Q: What is the target, and where is the site?

A: It is a bacterial DUF433 domain-containing protein. The site spans helices, loops and a strand near the C-terminus.

Q: Here is the target: MSSAETTERVPIHTDADGVVRVASTRVTLDTIVAAFDAGATAEEIAQQYPSVALADVYSVITYYLRHQSDVCAYLQKRQQQAATVRQENERRFPPSGVRERLLARRR

And the starting nanobody: EVQLLESGGGLVQPGGSLRLSCAASGFTFSGYAMSWVRQAPGKGPEWVSGINRVSGYTYYADSVKGRFTISRDNSKNTLYLQMNSLRAEDTAVYYCAKASYTGNGYTIDYRGQGTLVTVSS

The predicted pose of the binder on its target:
């Protein structure tokens, strides 16, 4: 009984700050897409973020693959916003992460 | 074994152009987002540009937006950076970098020797 297309809601929502999050967790769309683009499998992602069901990881990846222009535009805006916040935090606090920077393994 | 071999650097005058290439091997190139990172003398590494697994979406640091264009050719396992309107502050060793997953996010892993770009009059 697997005939016609079914409509299934993608398990994402946008919070009050404009951040797209997965299911009822604080895990962001950014996190899932970045891991996937870095070659992680859905199973590896679900292991790393156990609050997100494996089915929801697959649904988000499928959404990304089908709507790359919209998702990438969103992520580009997020990266610009994150760079602005990091810049302000660096003026007040030491740098904490390298999500937008390469972790150097050079000698 | 991941290998990333950068080429195309050189000495160029301000306002000039260069096209960098990065030959990749040892992994399924089309399966990974790729980036360019540069390191100016005496400074830490700076992310320059990135491109997703499919050559449809690109990202740029504000300092290079509008002047640099990243692209990839998955059939040739090659990443490119077209650099136009070069400035003295673009002087750096440029590295090709592969996205790698590390848990709470991804990192950009580079292993090549890089290619030197010197912008000087």
């Amino acid at each position: 009984m697997s005939s016609a297309e079914t409509t299934e809601r993608v398990p994402i929502h946008t919070d009050a700050d404009g951040v797209v999050r997965v299911a009822s967790t604080r895990v962001t769309l950014d996190t899932i897409v970045a891991a996937f683009d870095a070659g992680a499998t859905a199973e590896e992602i679900a292991q790393q973020y156990p609050s997100v069901a494996l089915a929801d990881v697959y649904s988000v990846i499928t959404y990304y693959l089908r709507h790359q222009s919209d998702v990438c535009a969103y992520l580009q805006k997020r990266q610009q916003q994150a760079a602005t916040v990091r810049q302000e935090n660096e003026r007040r606090f030491p740098p904490s992460g390298v999500r937008e920077r390469l972790l150097a393994r050079r000698r | 074994e991941v290998q990333l071999l950068e080429s195309g650097g050189g000495l160029v005058q301000p306002g000039g152009s260069l096209r960098l290439s990065c030959a990749a091997s040892g992994f399924t190139f089309s399966g990974y987002a790729m980036s360019w990172v540069r390191q100016a003398p005496g400074k830490g590494p700076e992310w320059v540009s990135g491109i997703n697994r499919v050559s449809g979406y690109t990202y740029y640091a504000d300092s290079v937006k509008g002047r640099f264009t990243i692209s990839r050719d998955n059939s040739k396992n090659t990443l490119y950076l077209q650099m136009n309107s070069l400035r003295a502050e673009d002087t750096a060793v440029y590295y090709c970098a592969k996205a790698s997953y590390t848990g709470n996010g991804y990192t950009i892993d580079y292993r090549g020797q890089g290619t030197l770009v010197t912008v000087s009059s």

How should I read the results?

A: All structures and binding outcomes here are computed, not measured. Numbering is sequential along each chain, with no antibody scheme. Each round mutates the parent, the best binder so far.

Q: Does mutating asparagine 52 to tyrosine, tyrosine 101 to isoleucine, glycine 105 to leucine and tyrosine 106 to phenylalanine strengthen binding?

A: No, predicted binding gets weaker. Position 52 is in CDR2, the others in CDR3. Neither parent nor variant is placed reliably on the target, so contacts cannot explain it.

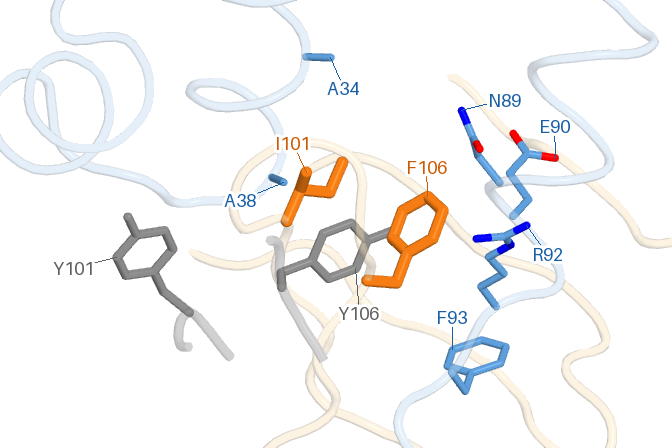
Tyrosine 101 to isoleucine and tyrosine 106 to phenylalanine near target Ala38 and Phe93, old binder overlaid on the new pose, with old side chains gray, new ones orange and target residues blue. Each close-up shows one of several predicted models, with close polar atoms joined by dashes; the text follows the consensus of the predictions, so the two can differ.

Q: Is tyrosine 32 to asparagine, in CDR1, a neutral change?

A: No, it's predicted to be detrimental. The binding geometry remains too uncertain to say why.

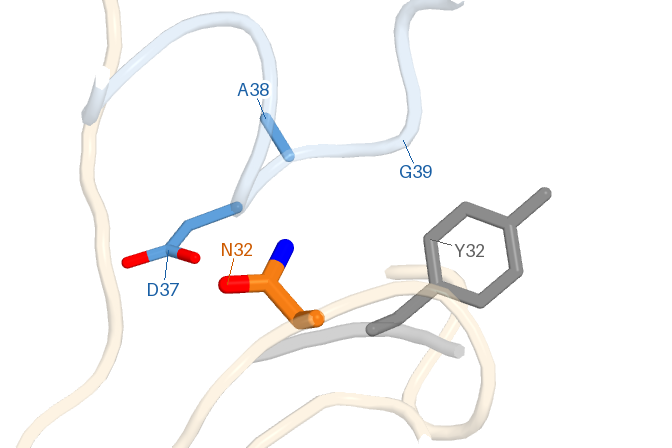
Tyrosine 32 to asparagine, with target Asp37, Ala38 and Gly39.

Q: I'm tempted to drop the combination of alanine 33 to asparagine, asparagine 52 to leucine, tyrosine 57 to glutamate and aspartate 109 to phenylalanine. Would I miss a better binder?

A: No, drop it; predicted binding declines. All three CDRs change, with no dependable contacts to interpret.

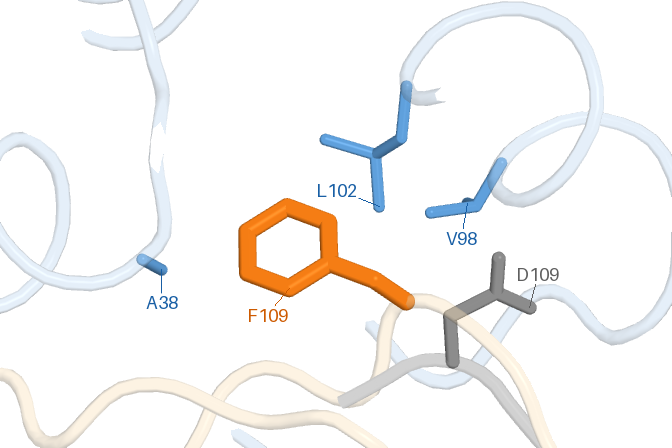
Aspartate 109 to phenylalanine near target Val98 and Leu102, old binder overlaid on the new pose.

Q: Does alanine 33 to glycine strengthen binding?

A: No, predicted binding stays about the same. Removing this CDR1 methyl group leaves the placement unresolved, and the start remains the parent.

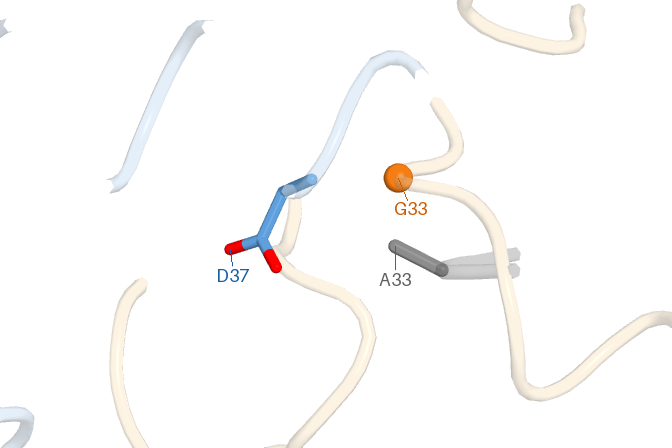
Alanine 33 to glycine, with target Asp37.

Q: Is isoleucine 108 to phenylalanine neutral?

A: No, it's predicted to be highly beneficial, and becomes the parent. The binder now has a credible pose, with CDR3's Phe108 hydrogen bonding backbone to backbone with target Leu102 and Ala104, as paired strands do. Those bonds don't explain the side-chain preference.

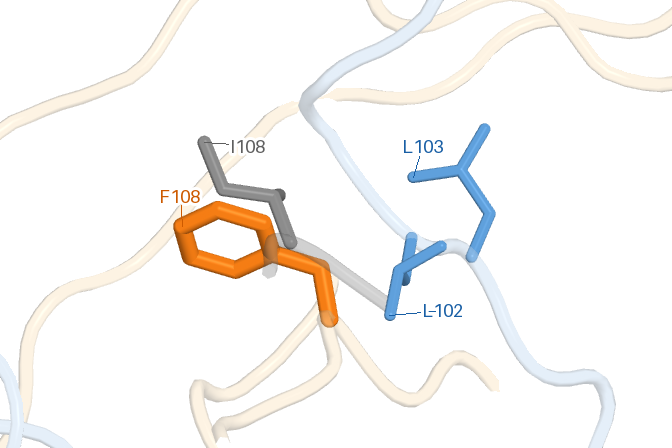
Isoleucine 108 to phenylalanine, with target Leu102 and Leu103.

Q: Would I miss a better binder by dropping the set of alanine 99 to phenylalanine, serine 100 to arginine, tyrosine 101 to methionine and tyrosine 110 to asparagine?

A: No, predicted binding declines sharply, and the pose becomes uncertain. In the parent's CDR3, Ala99 and Tyr101 rest against target Ala38, Ser100 grazes it, and Tyr110 pairs with the backbone of target Ala104 and Arg106. Crowding near Ala38 is plausible, but no single mutation can be blamed.

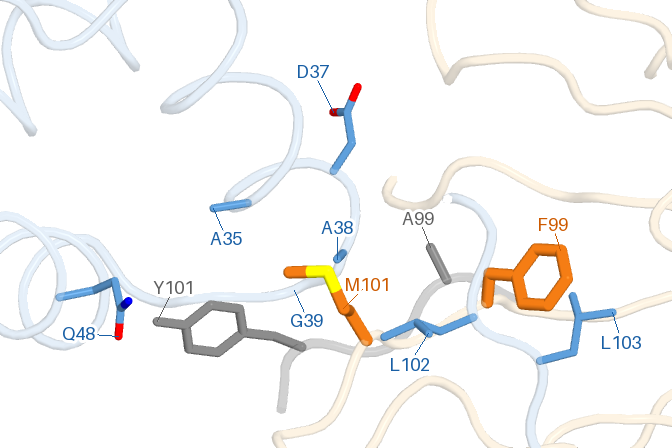
Tyrosine 101 to methionine and alanine 99 to phenylalanine near target Ala38, overlaid on the parent's pose.

Q: Does tyrosine 32 to asparagine strengthen binding in this parent?

A: No, predicted binding gets much weaker. Binder Tyr32 lies against target Ala38 and Gly39, whereas the variant has no reliable placement. Small, polar asparagine probably covers that patch poorly.

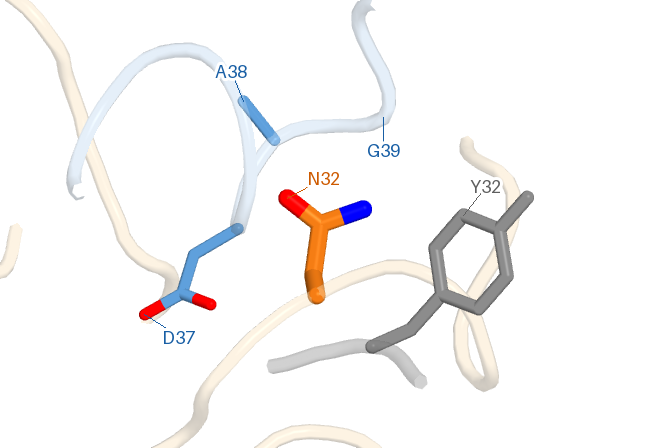
Tyrosine 32 to asparagine beside target Asp37, Ala38 and Gly39.

Q: Is tyrosine 106 to glutamine neutral?

A: No, it's predicted to be very detrimental. Both residues contact target Ala34 and Ala38, whose methyl groups likely suit a polar amide poorly. Elsewhere, binder Trp47, Arg53 and Tyr57 lose their packing against target Arg101, Tyr64 and Leu75, respectively.

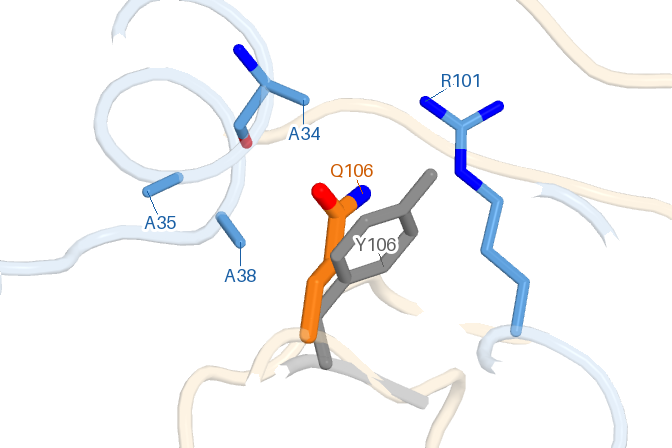
Tyrosine 106 to glutamine, with target Ala34 and Ala38.

Q: If I skip glycine 31 to arginine, do I miss a better binder?

A: No, skip it; predicted binding falls steeply. Either CDR1 residue only skims the target around Asp37, so local contacts explain little. Farther away, framework Trp47 loses contact with target Leu103, and framework Asp62 loses its salt bridge to target Arg86.

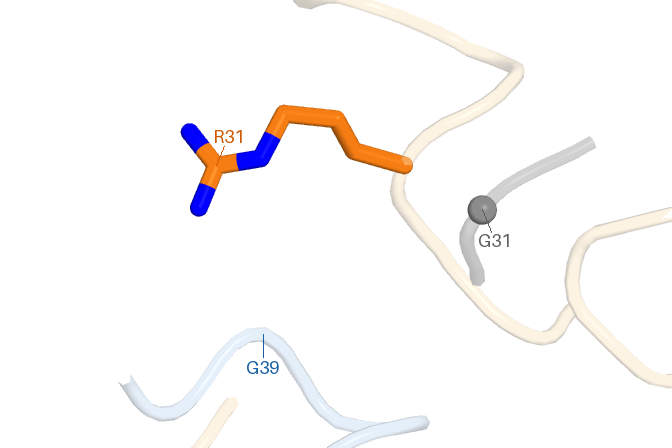
Glycine 31 to arginine, with target Gly39.

Q: Does combining tyrosine 32 to asparagine, tyrosine 59 to histidine, serine 100 to leucine and aspartate 109 to tyrosine strengthen binding?

A: No, modelled binding gets far weaker. Binder His59 gains a hydrogen bond to target Gln79, but Tyr109 cannot keep aspartate's salt bridge to target Arg106, and framework packing on target Arg101 and Leu103 is lost. Binder Asn32, already harmful alone, makes only glancing contact; the others' shares are unclear.

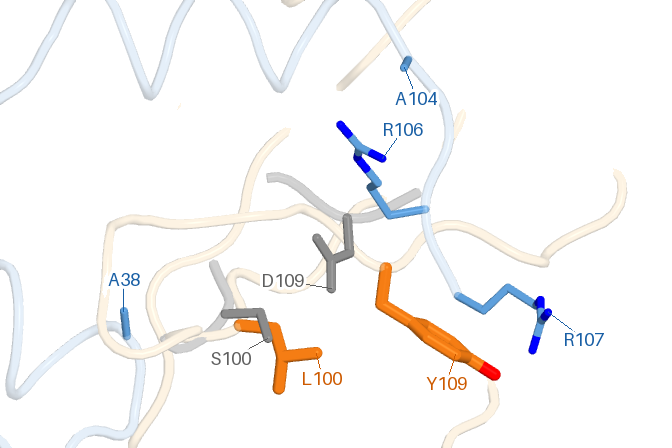
Aspartate 109 to tyrosine and serine 100 to leucine, with target Ala38 and Arg106.

Q: Is it neutral to change tyrosine 32 to isoleucine, valine 54 to serine, tyrosine 57 to leucine and threonine 107 to isoleucine together?

A: No, it's predicted to be beneficial, and all four carry forward. Binder Leu57 keeps tyrosine's contacts with target Cys72, Leu75 and Gln76, and binder Ile107 keeps threonine's with target Leu102. Aliphatic side chains may suit these largely nonpolar spots, though no mutation is isolated. The gain comes despite lighter contacts at binder positions 32 and 54 and lost bonds to target Gln76 and Arg86.

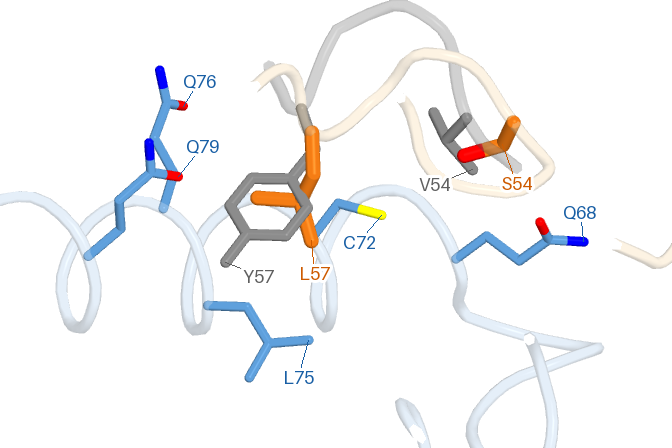
Tyrosine 57 to leucine and valine 54 to serine, with target Gln68, Cys72 and Leu75.

Q: I'm tempted to drop tyrosine 101 to serine. Would I miss an improvement?

A: No, drop it; predicted binding declines. Serine keeps the backbone bond to target Ala38 and contact with Ala40, but loses packing against Ala35, Ala38 and Glu44 and a hydrogen bond to Gln48. It seems too short for this surface.

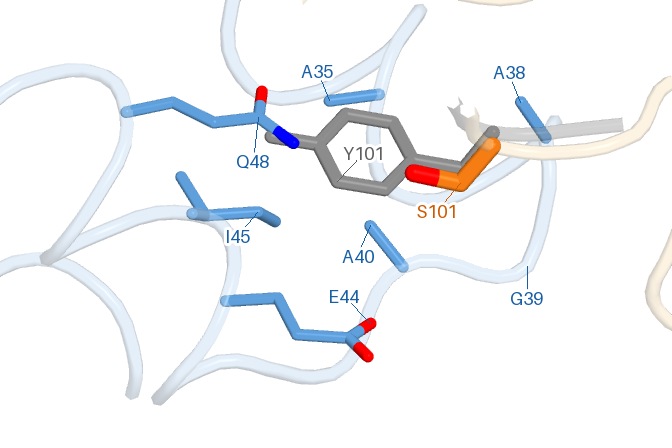
Tyrosine 101 to serine, with target Ala35, Glu44 and Gln48.

Q: Does leucine 57 to arginine strengthen binding?

A: No, predicted binding gets much weaker, with no trustworthy pose. Leucine sits against target Cys72, Leu75 and Gln76, a helix face that probably accommodates a long, charged side chain badly.

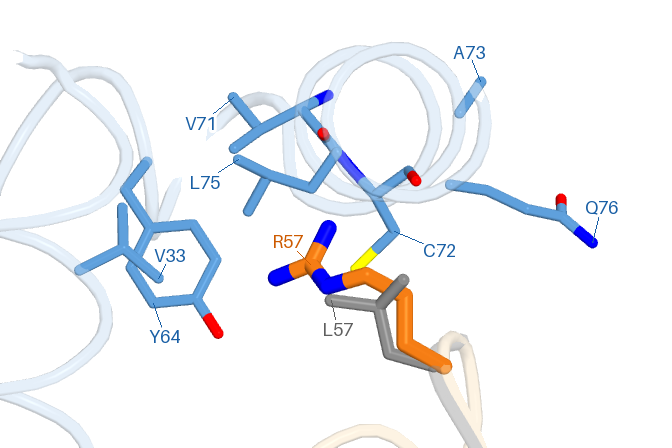
Leucine 57 to arginine near target Cys72 and Leu75, overlaid on the parent's pose.

Q: Is tyrosine 106 to valine neutral?

A: No, it's predicted to be beneficial, giving a new parent. Valine touches target Ala34 as well as Ala38, where the preceding parent's tyrosine meets only Ala38, and binder Thr58 regains its backbone bond to target Gln76. Given glutamine's result, these alanines appear to prefer a compact, nonpolar partner.

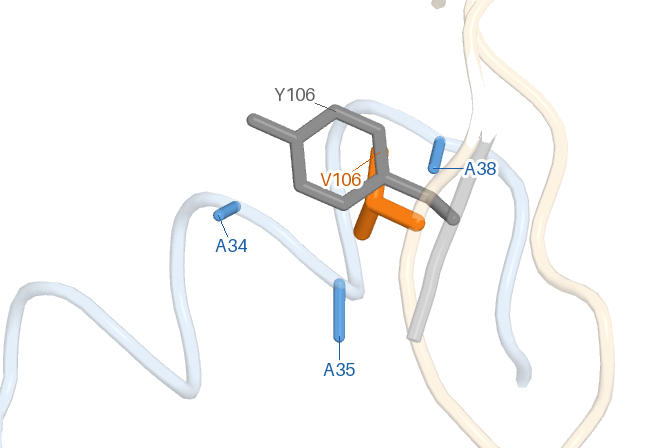
Tyrosine 106 to valine, with target Ala34, Ala35 and Ala38.

Q: Would leaving out phenylalanine 108 to valine cost me a better binder?

A: No, it's predicted to bind about the same, so phenylalanine stays. Valine trades the backbone bonds to target Leu102 and Ala104 for contact with target Phe93, and binder Asp109 loses its salt bridge. A ring seems unnecessary here; the contacts don't explain why isoleucine fares poorly in the starting design.

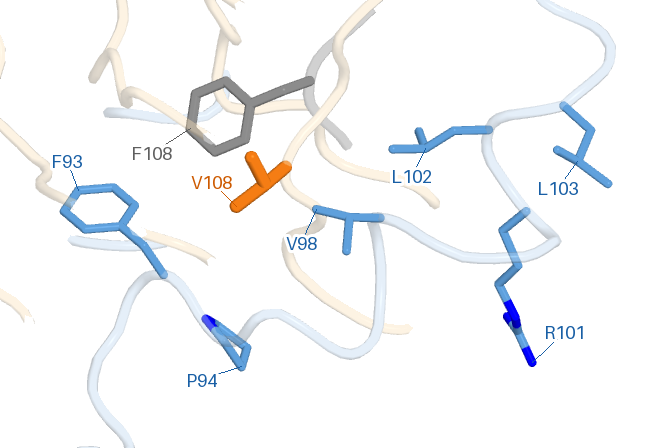
Phenylalanine 108 to valine, with target Phe93 and Leu102.

Q: Does arginine 53 to tyrosine strengthen binding?

A: No, predicted binding gets far weaker, and the placement becomes unreliable. CDR2's Arg53 lies against target Phe36 and Tyr64 and forms a salt bridge with target Asp37, which uncharged tyrosine cannot replace.

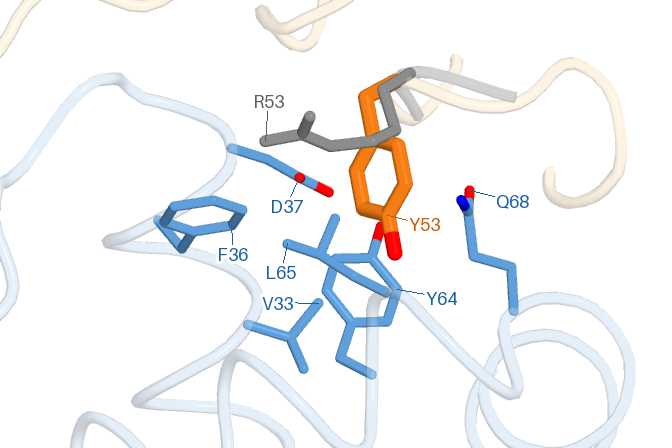
Arginine 53 to tyrosine near target Phe36, Asp37 and Tyr64, overlaid on the parent's pose.

Q: Is the combination of arginine 53 to lysine, serine 54 to asparagine, tyrosine 101 to phenylalanine and asparagine 104 to isoleucine neutral?

A: No, it's predicted to be strongly detrimental. In the binder, Lys53 keeps the salt bridge but loses target Phe36, Phe101 loses the backbone bond to target Ala38, and Asn52 loses its hydrogen bond to target Tyr64. New contacts, including Asn54 with target Gln68 and Ile104 with target Leu102, apparently don't compensate. The individual effects cannot be separated.

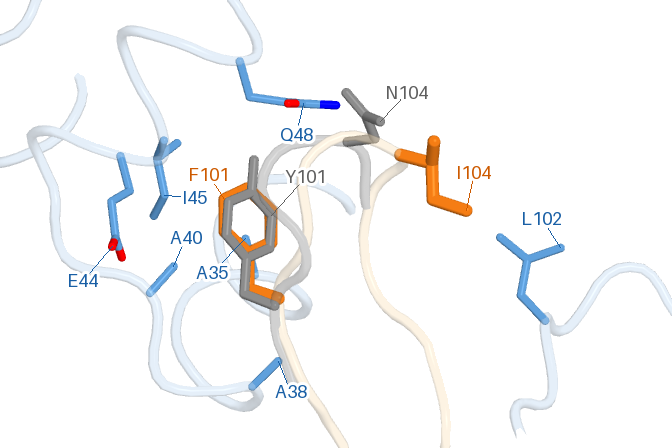
Tyrosine 101 to phenylalanine and asparagine 104 to isoleucine, with target Ala38, Gln48 and Leu102.

Q: Which design is best overall?

A: The one carrying Ile32, Ser54, Leu57, Val106, Ile107 and Phe108. It is predicted to bind far better than the start, with a confidently modelled interface.

Its sequence: EVQLLESGGGLVQPGGSLRLSCAASGFTFSGIAMSWVRQAPGKGPEWVSGINRSSGLTYYADSVKGRFTISRDNSKNTLYLQMNSLRAEDTAVYYCAKASYTGNGVIFDYRGQGTLVTVSS

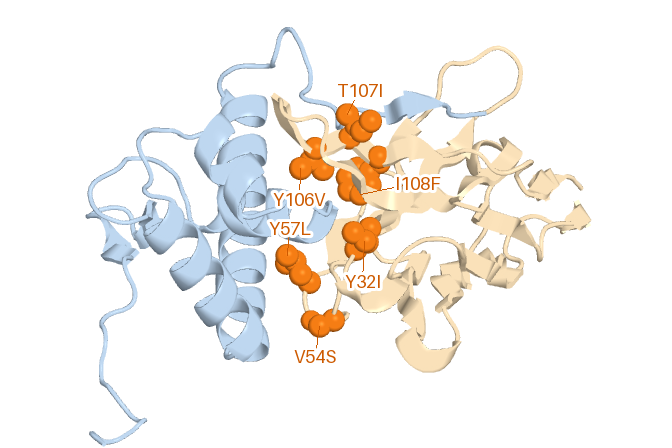
The final complex, target pale blue and binder pale orange, with side chains that differ from the start as orange spheres.

Q: What does this target want from a binder?

A: The predictions favor a CDR3 that pairs with the target's C-terminal strand through the backbones of Phe108 and Tyr110, with acidic Asp109 meeting target Arg106 and nonpolar framework residues covering target Leu103. Valine also serves at 108. Around target Ala38, they favor tyrosine at binder position 101, compact valine at 106, and isoleucine or tyrosine at 32. In CDR2, they favor Arg53 against target Asp37 and a hydrophobic residue at 57 against the helix. They argue against asparagine at 32, serine at 101, glutamine at 106, tyrosine at 53, and arginine at 31 or 57.